Researcher: A phenylalanine on a strand, with a tyrosine beside it, marks this site on the methyltransferase type 11 domain-containing protein from Caldiarchaeum subterraneum. The binder is a 65-residue minibinder that lays two helices against it.

Target: MLIIGGANIAADLVKQLGLSEAHVADDDSQSLQNLSTTSSTVKITPVYTRVIERLVELPSTTFDTVVAFYSLERALNKRAFMTEARRLLKQGGKLIVLTHVRGFLRRRGLSKTELDKLLATHGFKLVERIQKGGDALCVLLKE

Starting binder: MSDEEEERILRERERRFAARALILAARLASSDDPSERERIRQELDIAIHAMDELRRELRRLRRRR

Predicted complex (target, then binder):
């Protein structure tokens, strides 16, 4: 599993999923450093990057699952983010996106139209979309 | 309880619900059973709603300072 963003939740996620290993890519160097010092039985590989849509050190078709934890909205080039996530996934792999969605009560995040377009145009099948309040959770399948 | 401690508790709770939401999403993506999928969707709705409410509390706490 690759987690893009969410260095602060990676340990909980890995533990509750029973994973033996995970990669965590983020620009939060302190949270990534904390992960490196806590891994004794689970291998967590930190990947520091200021450009989350470019993970050049990670090989193509490596991961069964990629998680975007409030990271798609932070990417300067959101189309490149989706293409990079697809590159990193094995065939039949899953992309899980958790993102803020702009609305009347929330002024930050992706617009609904922008999110819809990103989900539809990068070689993914949308399997599930759940939106509650100002958050959207999307499950996509690499076809 | 200080505002700093209250903020720390609220952020910890938000992180736990976010982790739960991702776990449920991973199970949903792997399930072919319509009944199981519907139960997972209901739990996801609860977790995401709880996260949104905690963020509202964090914003209110920050405005008081």
């Amino acid at each position: 599993m690759l987690i893009i963003g969410g260095a602060n939740i990676a340990a909980d996620l890995v533990k509750q999923l029973g994973l033996s290993e995970a990669h965590v890519a983020d620009d939060d160097s302190q949270s990534l450093q904390n992960l490196s010092t806590t891994s004794s039985t689970v291998k967590i590989t930190p990947v520091y990057t200021r450009v989350i849509e470019r993970l050049v050190e990670l090989p193509s078709t490596t991961f069964d699952t990629v998680v975007a934890f409030y990271s798609l909205e932070r990417a300067l080039n959101k189309r490149a983010f989706m293409t990079e996530a697809r590159r990193l996934l094995k065939q039949g792999g899953k992309l899980i996106v958790l993102t803020h969605v702009r609305g009347f009560l929330r002024r930050r995040g992706l617009s609904k139209t922008e999110l819809d377009k990103l989900l539809a145009t990068h070689g993914f099948k949308l399997v599930e979309r759940i939106q509650k309040g100002g958050d959207a959770l999307c499950v996509l399948l690499k076809e | 309880m200080s505002d700093e401690e209250e903020e720390r508790i609220l952020r910890e709770r938000e992180r736990r619900f976010a982790a739960r939401a991702l776990i449920l999403a991973a199970r949903l993506a792997s399930s072919d059973d319509p009944s199981e999928r519907e139960r997972i969707r209901q739990e996801l709705d609860i977790a995401i709603h709880a996260m949104d409410e905690l963020r509202r509390e964090l914003r209110r706490l920050r405005r008081r300072r």

Modeller: The structures and effects we discuss come from a structural model, so they are plausible predictions that no measurement has verified.

Researcher: What does changing the binder's histidine 49 to glutamine do? It sits in helix 2, against the target's Lys132.

Modeller: The substitution is predicted to be harmless, with no gain. Glutamine keeps that contact, so either polar side chain seems adequate. The starting design stays.

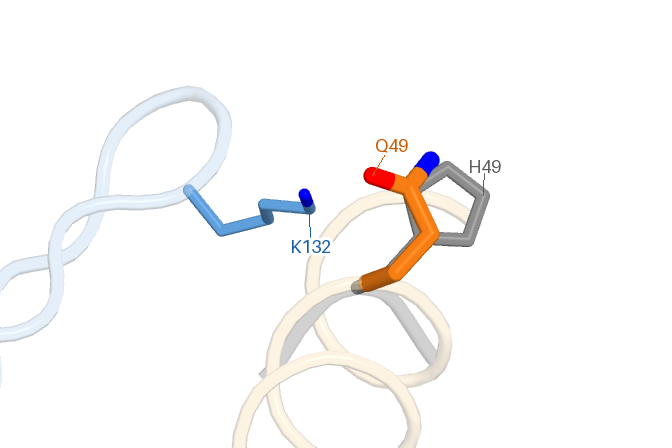
Histidine 49 to glutamine beside Lys132, with the old side chain gray, the new one orange and target residues blue. In every panel, a dashed line is a polar contact in that particular model; the text counts only contacts that most of the models share.

Researcher: And alanine 25 to glycine, in helix 1? Its methyl rests on the target's Ile96 and Leu137.

Modeller: That is predicted to strengthen binding, making this the best design so far. Glycine only grazes those residues and Val139, but binder Ile23 and Ala26 gain contacts with target Leu13 and Leu17. Removing the methyl may let the helix settle differently, though helix 2 gives up some contacts.

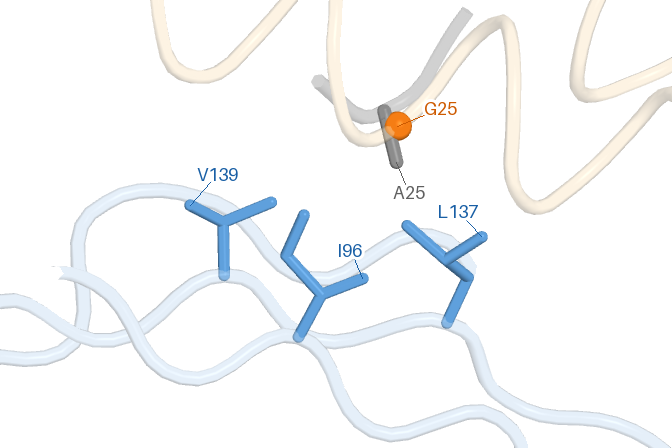
Alanine 25 to glycine, with target Ile96, Leu137 and Val139.

Researcher: What about alanine 18 to tyrosine with leucine 28 to methionine? These helix 1 residues touch the target's Phe69 and Glu128, respectively.

Modeller: Predicted binding hardly changes, so neither is kept. Tyrosine adds target Ile9 and Tyr70, and methionine adds Val127. However, binder Leu22 loses Phe69, so gains and losses may cancel.

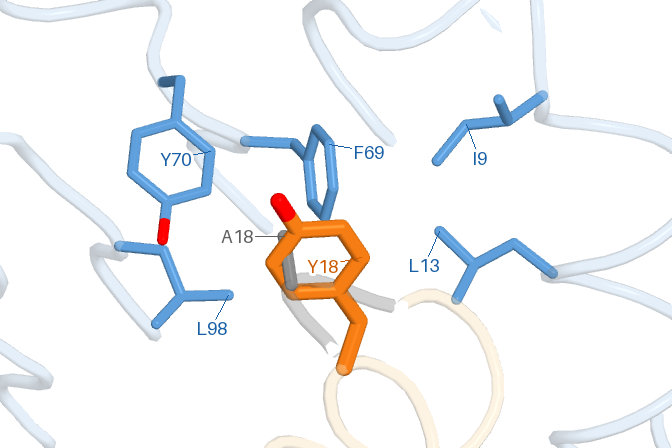
Alanine 18 to tyrosine, with target Ile9, Phe69 and Tyr70.

Researcher: How does alanine 29 to phenylalanine fare? The alanine lies against the target's Lys94, with a backbone hydrogen bond to it.

Modeller: It is predicted to bind far worse and is dropped. The binder has no reliable placement, so any reason is tentative, but a ring probably cannot fit where the helix runs so close to the target.

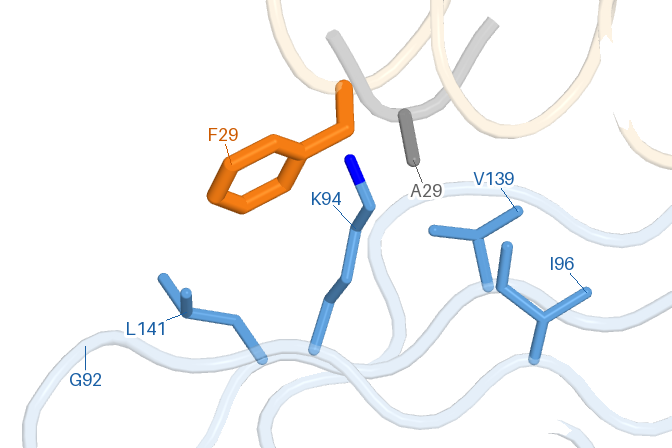
Alanine 29 to phenylalanine, near target Lys94, Ile96 and Val139.

Researcher: Take leucine 22 to isoleucine with arginine 41 to glutamine. The leucine nestles among target Leu13, Val67, Phe69 and Leu98. The arginine, in helix 2, touches Ile130 and forms a salt bridge with Glu128.

Modeller: The predicted effect is neutral, and neither carries forward. Isoleucine keeps the hydrophobic partners and adds Ile96, while glutamine makes no lasting contact. Better packing might offset the lost salt bridge, or both changes might matter little.

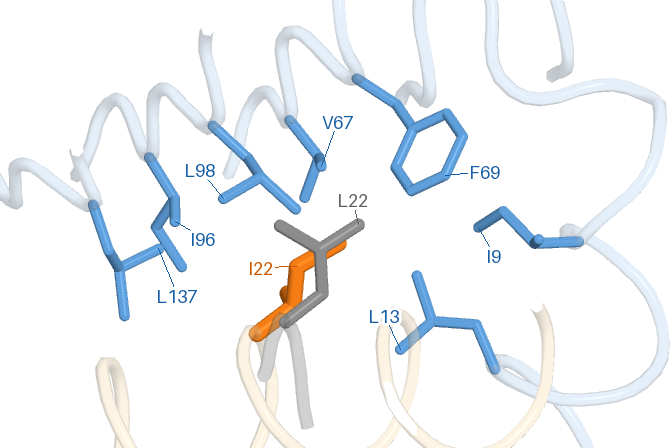
Leucine 22 to isoleucine, among target Leu13, Val67, Phe69, Ile96 and Leu98.

Researcher: What of alanine 18 to leucine with alanine 19 to proline? Ala18 meets the target's Phe69, and Ala19 just brushes Ile9, Leu13 and Phe69.

Modeller: The pair is predicted to be very harmful and is discarded. No dependable bound arrangement emerges. Proline is the likelier culprit because it breaks helical hydrogen bonding, but the leucine is not assessed alone.

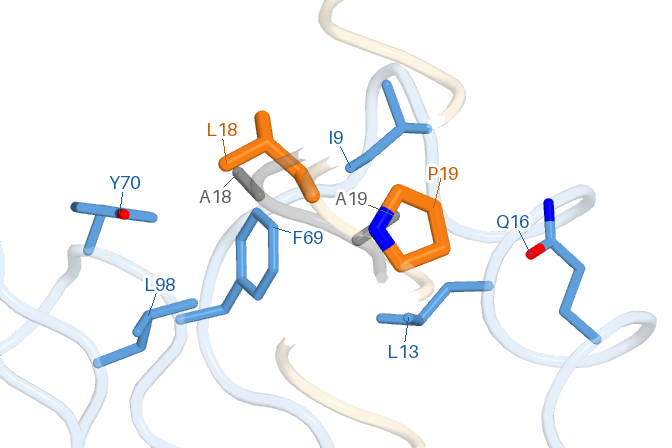
Alanine 18 to leucine and alanine 19 to proline, near target Ile9, Leu13 and Phe69.

Researcher: And arginine 15 to glutamate with aspartate 52 to glycine? Arg15, in helix 1, leans on target Ile9. Asp52, in helix 2, forms a salt bridge with target Arg106.

Modeller: Together they are predicted to be helpful, giving the best design so far. Glutamate hydrogen-bonds to target Asn8, while glycine gives up the salt bridge and skims Gly133 and Asp135. The new bond may help, as may removing a negative charge near Asp135, but their shares cannot be separated.

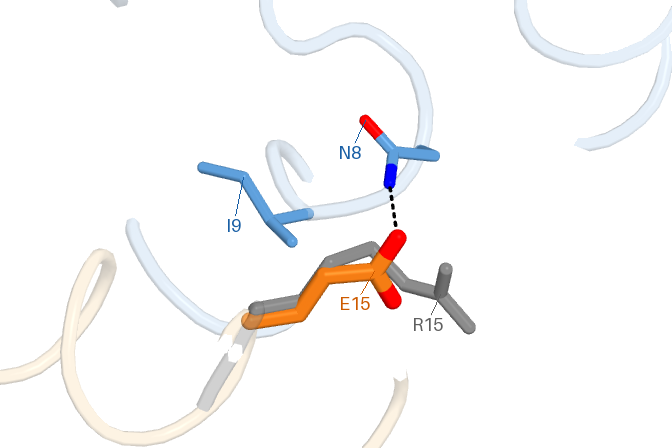
Arginine 15 to glutamate, with target Asn8 and Ile9.

Researcher: Methionine 51, in helix 2, now touches the target's Asp135. What if it becomes phenylalanine?

Modeller: That is predicted to weaken binding greatly, so methionine stays. The ring reaches target Phe69 and Tyr70, but helix 1 loses its hydrogen bond to Asn8 and contacts with Leu13 and Leu17. The rigid bulk may push that helix out of position.

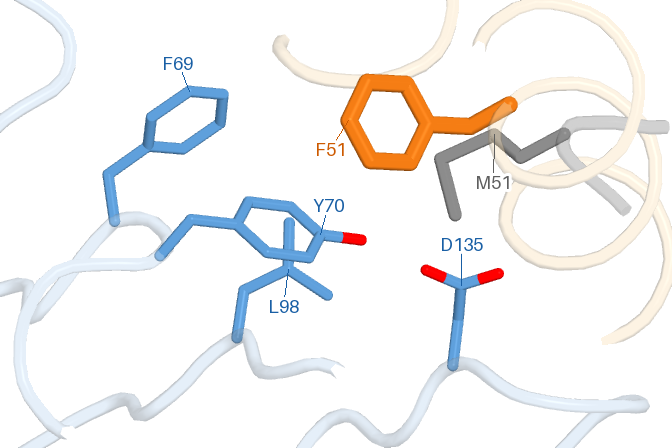
Methionine 51 to phenylalanine, with target Phe69, Tyr70 and Asp135.

Researcher: How about alanine 19 to methionine? The alanine is only just within reach of target Leu13 and Phe69.

Modeller: Predicted binding is about the same, and the substitution is not kept. Methionine finds target Ile9, but binder Ile23 and Ala26 lose their contacts with Leu13 and Leu17, perhaps an even trade.

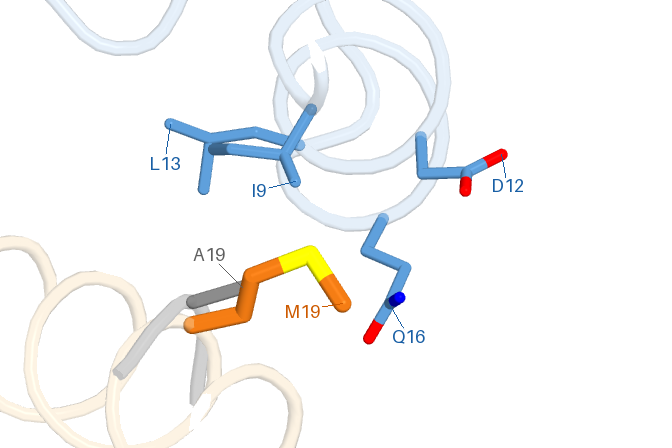
Alanine 19 to methionine, near target Ile9 and Leu13.

Researcher: What happens with leucine 22 to glutamate plus methionine 51 to phenylalanine? The leucine contacts target Leu13, Val67, Phe69 and Leu98, and the methionine contacts Asp135.

Modeller: The predicted effect is strongly negative, and both are dropped. The model cannot place the binder with confidence. Burying a charge among hydrophobic residues should be costly, but Phe51 is already predicted to be very harmful alone, so the glutamate's part is uncertain.

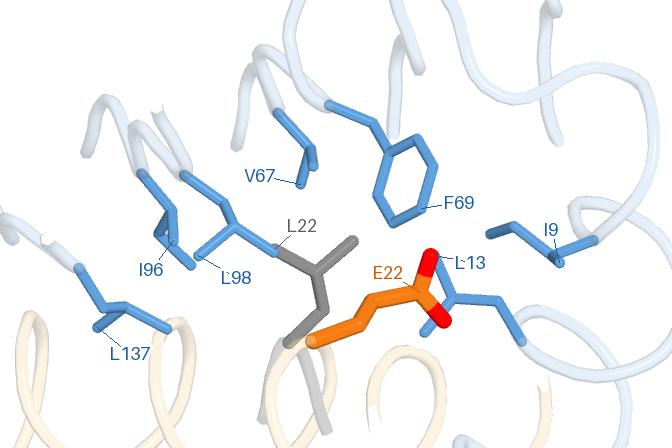
Leucine 22 to glutamate, overlaid on the earlier design's pose, near target Leu13, Val67, Phe69 and Leu98.

Researcher: And alanine 19 to isoleucine, at that slight contact with target Leu13 and Phe69?

Modeller: This design is predicted to bind better and becomes the best design so far. Isoleucine engages both Ile9 and Leu13 on the target. Despite some losses farther along helix 1, its compact, branched shape seems to fill this hydrophobic spot better than flexible methionine.

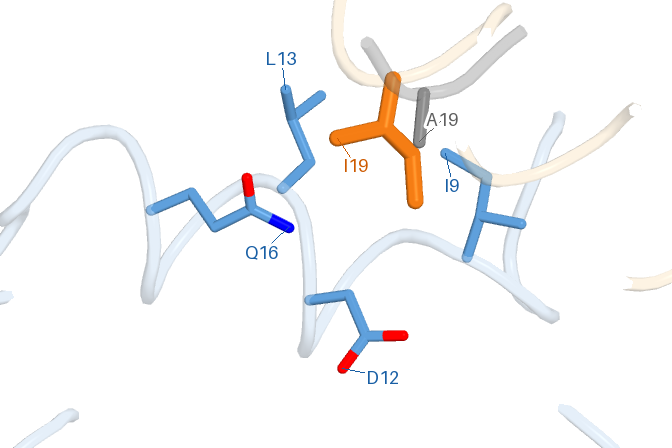
Alanine 19 to isoleucine, near target Ile9 and Leu13.

Researcher: What about alanine 18 to glutamine with isoleucine 23 to valine? The alanine touches target Phe69, and the isoleucine lies against Gln16 and Leu17.

Modeller: They are predicted to strengthen binding, and both join the best design so far. Glutamine spans Phe69 and Tyr70, while valine keeps only Leu17. Wider coverage of the rings may help, although Tyr18 also reaches both without a predicted gain in its design. The smaller valine could matter just as much.

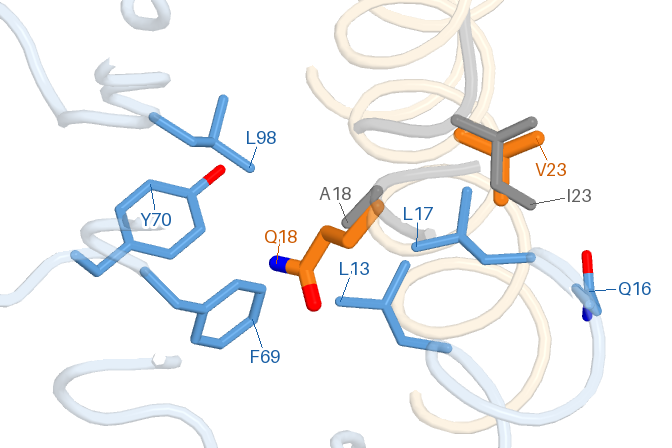
Isoleucine 23 to valine and alanine 18 to glutamine, with target Leu17, Phe69 and Tyr70.

Researcher: Consider isoleucine 19 to arginine with leucine 22 to phenylalanine. Ile19 touches target Ile9, Asp12 and Leu13, and Leu22 sits in its cluster around Phe69.

Modeller: This design is predicted to bind worse, so both revert. Arginine retains Ile9 and Leu13 but brings charge to a hydrophobic spot. Phenylalanine leaves Leu98 and extends to target Met1, Ile3 and Leu17, while binder Arg41 loses packing against Glu128 and Ile130. Either substitution could be unsettling the fit.

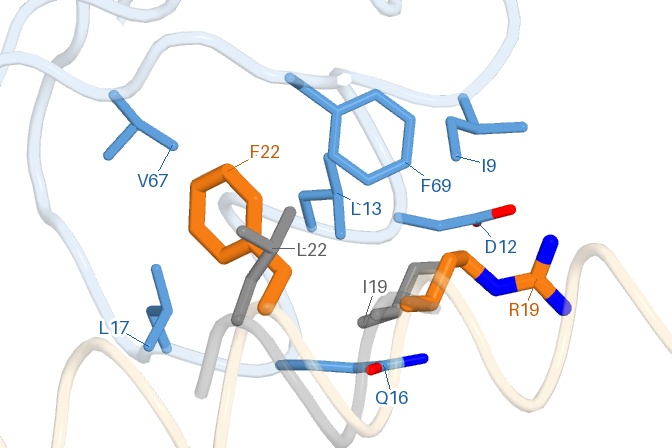
Leucine 22 to phenylalanine and isoleucine 19 to arginine, with target Ile9, Leu13, Leu17 and Phe69.

Researcher: And glutamate 15 to serine with aspartate 45 to glutamate? Glu15 bonds to target Asn8 and touches Ile9. Asp45, in helix 2, meets Lys132.

Modeller: The pair is predicted to be harmless but no improvement, and is not kept. Serine loses the bond and scarcely reaches Ile9, while Glu45 maintains the Lys132 contact. That suggests the Asn8 bond is dispensable, unless Glu45 compensates.

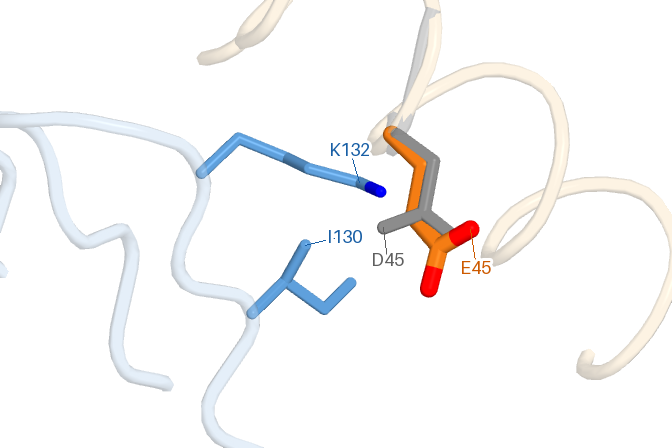
Aspartate 45 to glutamate, with target Ile130 and Lys132.

Researcher: How does glutamate 15 to phenylalanine with isoleucine 48 to glutamine do? Glu15 meets target Asn8 and Ile9, and Ile48, in helix 2, lies across Ile130, Lys132 and Asp135.

Modeller: It is predicted to weaken binding sharply and is set aside. Phenylalanine keeps only Ile9. Glutamine leaves Asp135, retains the other partners and hydrogen-bonds to the Ile130 backbone. Since the Ser15 design tolerates losing the Asn8 bond, likelier causes are the ring's bulk or the lost hydrophobic packing at 48.

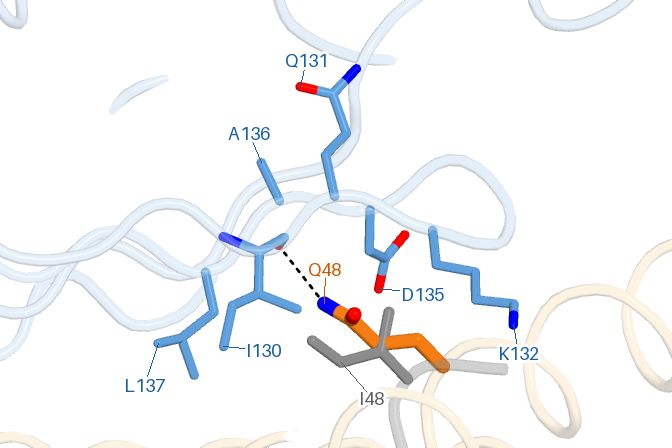
Isoleucine 48 to glutamine, with target Ile130, Lys132 and Asp135.

Researcher: What about leucine 28 to serine with leucine 44 to threonine? Leu28 rests against target Glu128, and Leu44, in helix 2, covers Ile130 and Leu137.

Modeller: The predicted effect is negative, so both leucines stay. Serine makes no persistent contact, and threonine keeps only Ile130. These shorter, polar side chains probably leave the strands less well covered, though neither is isolated.

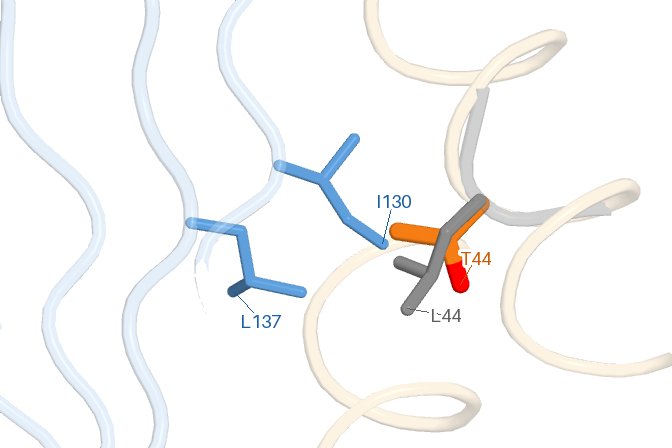
Leucine 44 to threonine, with target Ile130 and Leu137.

Researcher: Which design comes out best overall?

Modeller: The one carrying Glu15, Gln18, Ile19, Val23, Gly25 and Gly52. It is predicted to bind far better than the start, with a confidently modelled interface.

Final binder: MSDEEEERILREREERFQIRALVLGARLASSDDPSERERIRQELDIAIHAMGELRRELRRLRRRR

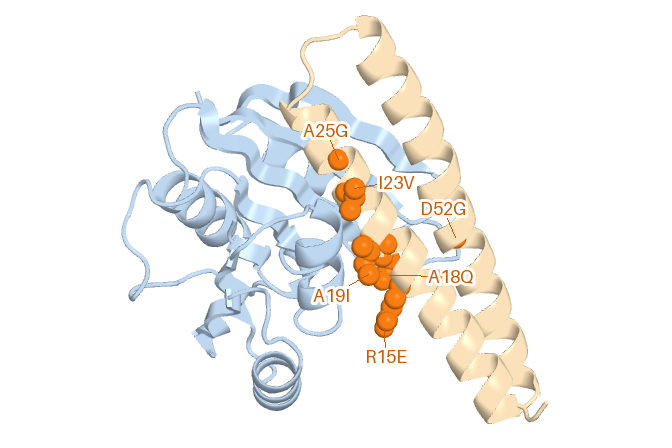
The whole final complex, with the target pale blue, the binder pale orange and side chains that differ from the start as orange spheres.

Researcher: So what does this target want from a binder?

Modeller: On helix 1, the predictions favor leucine or isoleucine at 22, amid target Leu13, Val67, Phe69 and Leu98, and isoleucine at 19, against Ile9 and Leu13. They favor very small residues at 25 and 29, and Gln18 with Val23 as a pair. Glu15 and Gly52 are likewise supported only together.

On helix 2, they favor hydrophobic Leu44 and Ile48 over target Ile130 and its neighbours, with flexible methionine at 51. Binder Arg37 and Arg41 pair with target Glu128, and Arg55 with Asp135, though Arg41 may be replaceable.

The clearest things to avoid are phenylalanine at 29 or 51. On evidence from paired substitutions, the predictions also disfavor proline or arginine at 19, charge or a ring at 22, a ring at 15, and polar replacements at 28, 44 and 48.